Reading a nanobody interface on Dictyostelium mgp4

A loop proline, surrounded by nanobody side chains, is the landmark of this site on GTPase activating protein homolog 4 (mgp4) from Dictyostelium discoideum. The helices nearby offer a mixture of charged and hydrophobic residues.

Target sequence: IPIEEIMFKQKSKFPNLDIPYILVLLVNLIKKLDNGMGMKTEGIFRIPGHTSEVNALKKLINEQGEYQFPPDLYSIHPIASLLKLWLREMPQPLIPNYVYDKSLECQSIEEFIVFFKFLPASNQKIITYLAGFLNELVQPDNVVTSKMNLDNVAMVFAPSFLRCDSQDMILANVDREKTLVKLIIEGYLKLS

Starting nanobody (VHH): EVQLVESGGGLVQPGGSLRLSCAASRFTFDDWAMGWFRQAPGQEREFVAYITWDSGMTDYSDSAKGRFTISRDNAKNTVYLQMNSLKPEDTGVYFCAAARDHYTRGDFYKYWGQGTQVTVSS

Every structure and every verdict on binding here is computed, not measured. Numbering runs sequentially along each chain and follows no antibody scheme.

At the start, the binder's CDR2 gathers around that proline, target P48, and the nearby R46. CDR1 lies against target I170 and L171, while CDR3 forms salt bridges with target K84, E89 and E177. The starting design serves as the initial running best.

The first candidate, R100I in CDR3, ranks far worse. Binder R100 rests against target V174 and forms a salt bridge with E177, whereas the isoleucine variant cannot be placed reliably on the target. Arginine offers both a hydrocarbon stem and a charged tip, and a short hydrophobic side chain probably cannot do both jobs.

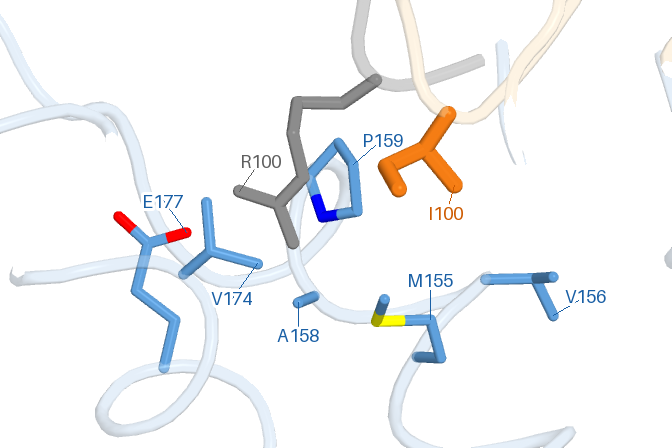
R100I is shown near target P159, V174 and E177, with the old side chain gray, the new one orange and target residues blue. Each close-up shows one of several predicted models, with close polar atoms joined by dashes; only those that persist from model to model count as bonds in the text.

M57L in CDR2 brings a large predicted loss. The binder's methionine lies against target I47 and P48, and with leucine the binding arrangement becomes uncertain. Both residues are hydrophobic, so the difficulty may be shape: leucine branches where methionine is slender and flexible.

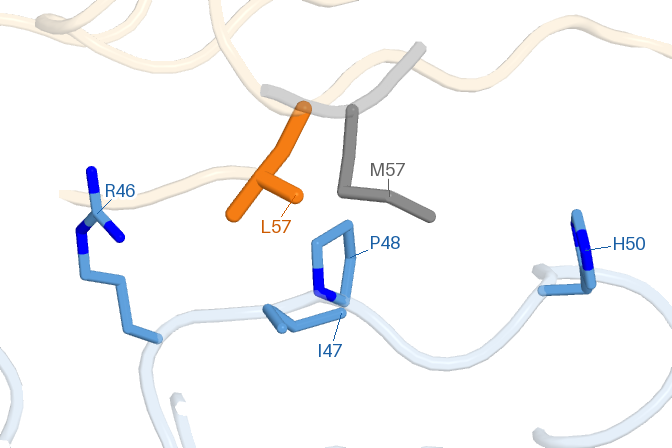
M57L is shown beside target R46, I47, P48 and H50.

M57E, at the same position, ranks better and becomes the running best. Glutamate keeps the contact with target P48, gives up I47 and makes no salt bridge, so the contacts alone do not explain the gain. One reading that fits leucine too is that this spot suits a side chain unbranched at its gamma carbon, as methionine and glutamate are.

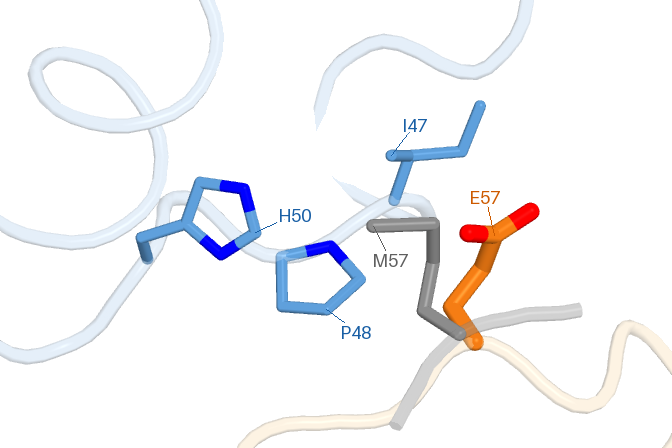
M57E appears with target I47, P48 and H50.

The CDR3 pair R100Y/H102V comes out far behind in the prediction. In the running best, binder R100 touches target P159 and V174 and pairs with E177, while binder H102 meets target P48. The candidate has no dependable pose. Losing the salt bridge is a plausible cause, but the effects of the two replacements cannot be separated.

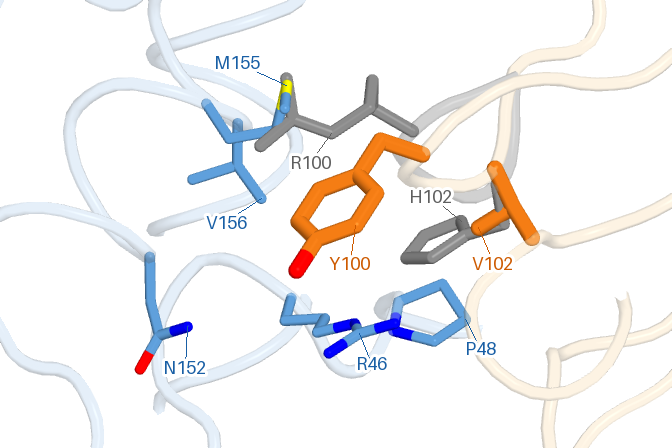
R100Y/H102V is shown with the old binder laid onto the new pose, near target R46, P48, M155 and V156.

D101F, also in CDR3, is predicted to weaken binding greatly. Binder D101 forms a salt bridge with target K84, and with phenylalanine there the model finds no convincing complex. A bulky, uncharged ring would leave the lysine without its partner, which suggests that this position needs its carboxylate.

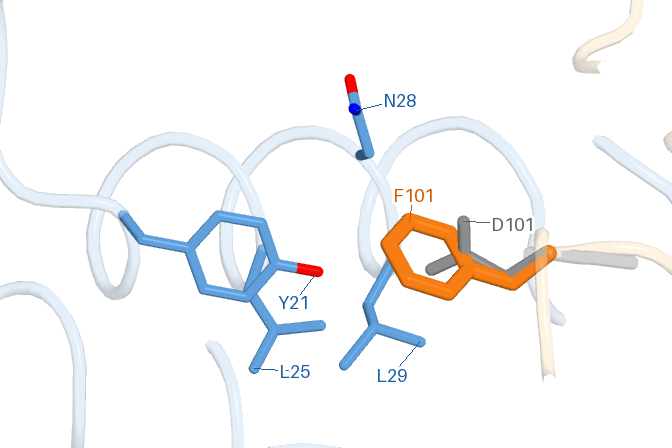
D101F is shown with the old binder laid onto the new pose, near target Y21, L25, N28 and L29.

R26G/H102Y gives a large predicted gain, and both replacements join E57 in the running best. In CDR1, position 26 only grazes target L171, whether it holds arginine or glycine. In CDR3, histidine lay against target P48; tyrosine keeps that contact, reaches I47 and S81, and hydrogen-bonds to S81. Binder R100 meanwhile loses its contact with target P159. The longer, hydroxyl-tipped ring seems suited to spanning the target's loop and helix, but glycine could also alter how CDR1 bends, so the gain belongs to the pair.

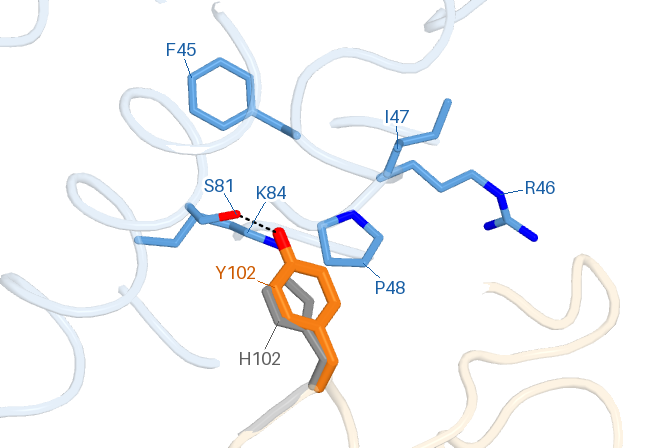
H102Y is shown among target I47, P48, S81 and K84.

With W53Y in CDR2, the design ranks far worse. Binder W53 sits against target R46 and V156, while the tyrosine variant yields no trustworthy placement. Being aromatic is apparently not enough here, and the broader indole of tryptophan may be needed to cover both residues.

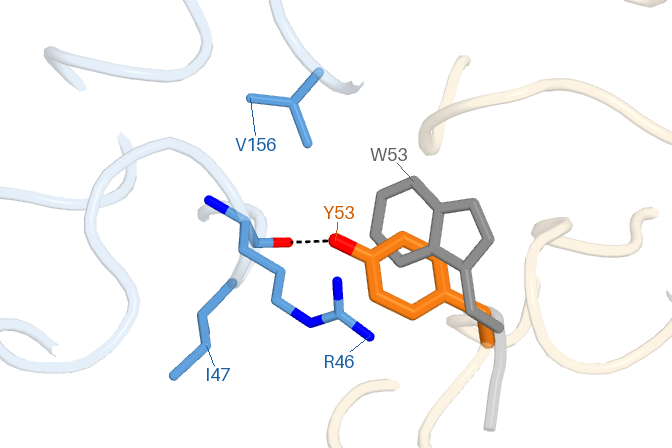
W53Y appears beside target R46, I47 and V156.

R100H in CDR3 falls far behind in the prediction. Arginine's contacts with target V174 and E177 give way to an uncertain pose. Histidine is shorter and mostly uncharged at neutral pH. Like isoleucine and tyrosine, it lacks a positive charge on a long tether, which is probably what this position requires.

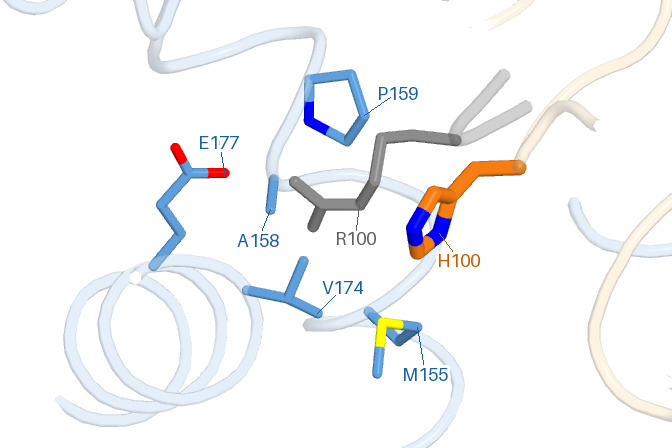
R100H is shown with target M155, P159, V174 and E177.

For G26R/T104H, the result is a large predicted loss. Binder G26 in CDR1 only brushes target L171, and binder T104 in CDR3 rests on target T51. After the change, the nanobody has no well-defined placement. Histidine may crowd a space that suits threonine, although the return of arginine at position 26 could also contribute.

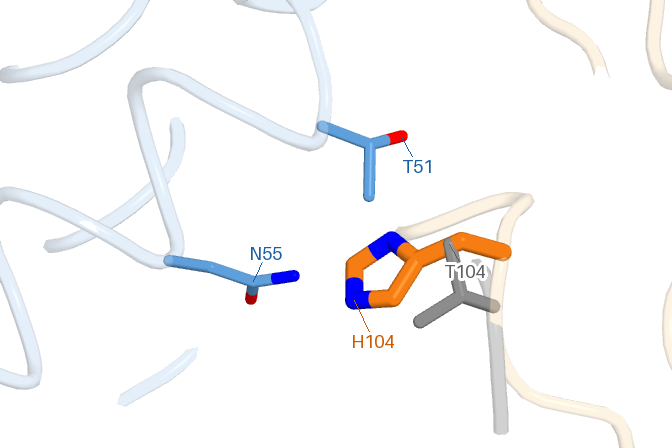
T104H is drawn next to target T51 and N55.

K110S in CDR3 ranks about level with the running best and is not carried forward. Binder K110 holds a positive charge near target R88, lies against I170 and makes a backbone hydrogen bond to Q167. Serine keeps the hydrogen bond and removes the like charge, but loses the I170 contact. Elsewhere, binder S55 gains a hydrogen bond to target R46, and binder W32 loses its packing against target I170. These small changes may simply cancel.

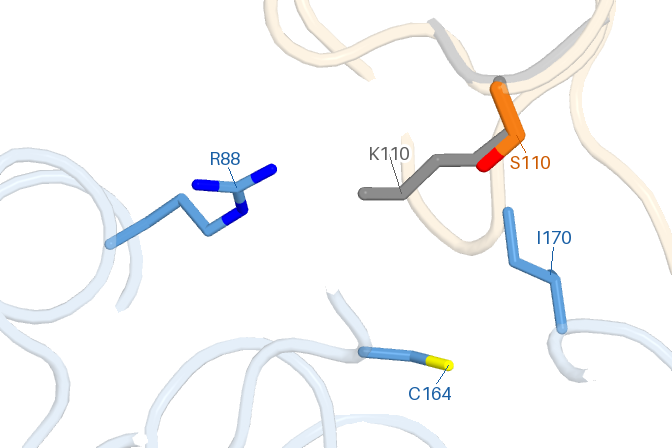
K110S is shown near target R88, C164 and I170.

K110D comes out slightly ahead in the prediction and enters the running best. Aspartate retains both the backbone hydrogen bond to target Q167 and the contact with I170, although binder W32 again loosens from I170. Since serine made little difference, removing the positive charge seems insufficient by itself. The small benefit may come from keeping the packing or from placing a negative charge in the vicinity of target R88, though no salt bridge appears.

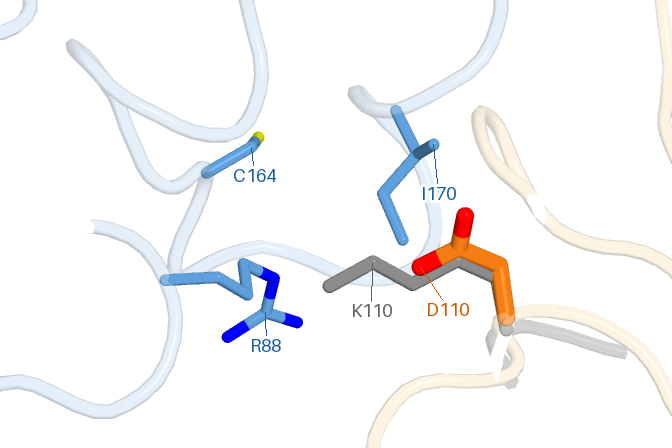
K110D is shown near target R88, C164 and I170.

F27V/T52I is predicted to weaken binding sharply. Binder F27 in CDR1 covers target L171, and binder T52 in CDR2 touches target P48. The new pose is too uncertain for its contacts to be read. Valine may fall short of the leucine, or isoleucine may crowd the proline, and this candidate cannot distinguish the two.

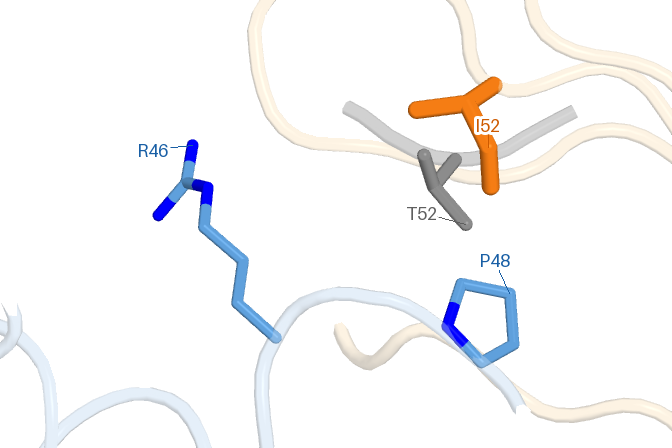
T52I appears with target R46 and P48.

W32M in CDR1 ranks far worse. In the running best, binder W32 makes only glancing contact with target I170, L171 and V174, yet the methionine variant has no reliable fit. Such light contacts do not account for so large a loss. The tryptophan may help to hold the binder's own loops in shape.

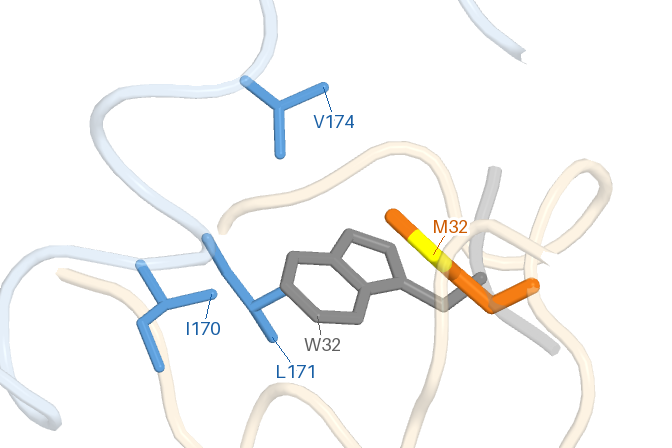
W32M is shown beside target I170, L171 and V174.

Y103V in CDR3 produces a predicted loss and is not kept. The binder's tyrosine lies against target R88, which valine scarcely reaches. Other contacts shift as well: binder Y102 picks up target R46 and I47 but stops packing against S81, and binder W32 settles against target V174. Aromatic rings pair well with arginine's flat guanidinium group, and the added contacts apparently do not make up for what is lost.

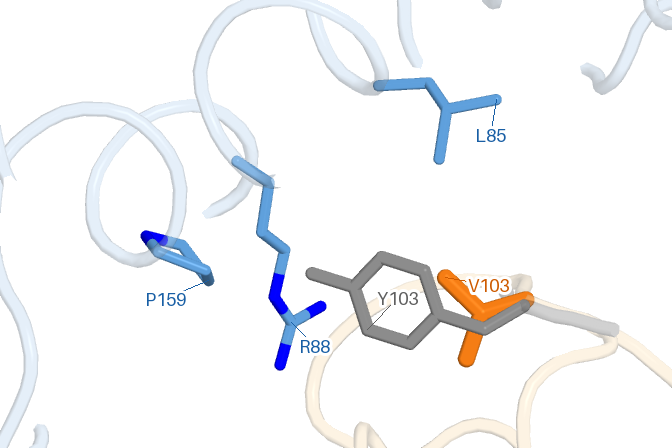
Y103V is drawn with target L85, R88 and P159.

The best design overall carries R26G/M57E/H102Y/K110D. It ranks far better than the start, and its interface is predicted with confidence.

Final sequence: EVQLVESGGGLVQPGGSLRLSCAASGFTFDDWAMGWFRQAPGQEREFVAYITWDSGETDYSDSAKGRFTISRDNAKNTVYLQMNSLKPEDTGVYFCAAARDYYTRGDFYDYWGQGTQVTVSS

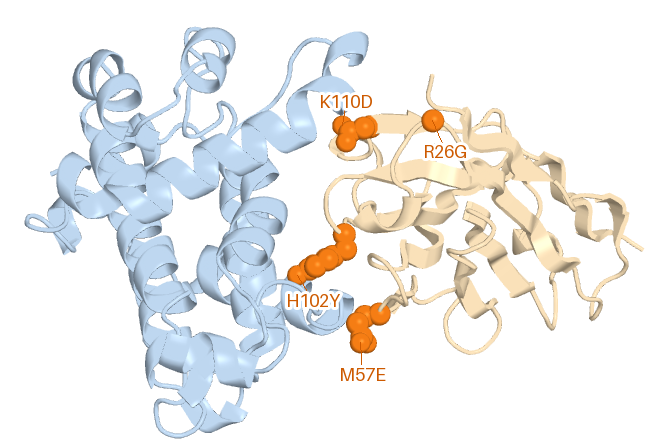
The whole final complex shows the target in pale blue and the binder in pale orange, with R26G/M57E/H102Y/K110D marked as orange spheres.

For this target, the predictions favor a binder that encloses target P48 with Y50, T52, E57 and Y102, the last also hydrogen-bonding to target S81 and K84. That tyrosine is supported in combination with binder G26. The favored interface matches charges, pairing binder D54 with target R46, D101 with K84, R105 with E89, and R100 with E177. It also sets broad aromatic side chains against the target: binder W53 on target R46 and V156, Y103 and F108 on R88, and F27 on L171, with binder W32 retained. At binder position 110, aspartate has a slight edge.

The predictions disfavor uncharged replacements for binder R100 or D101, leucine at 57, and smaller side chains at 32, 53 or 103. Extra bulk at 52 or 104 and a smaller residue at 27 also call for caution, although each is seen only alongside another replacement.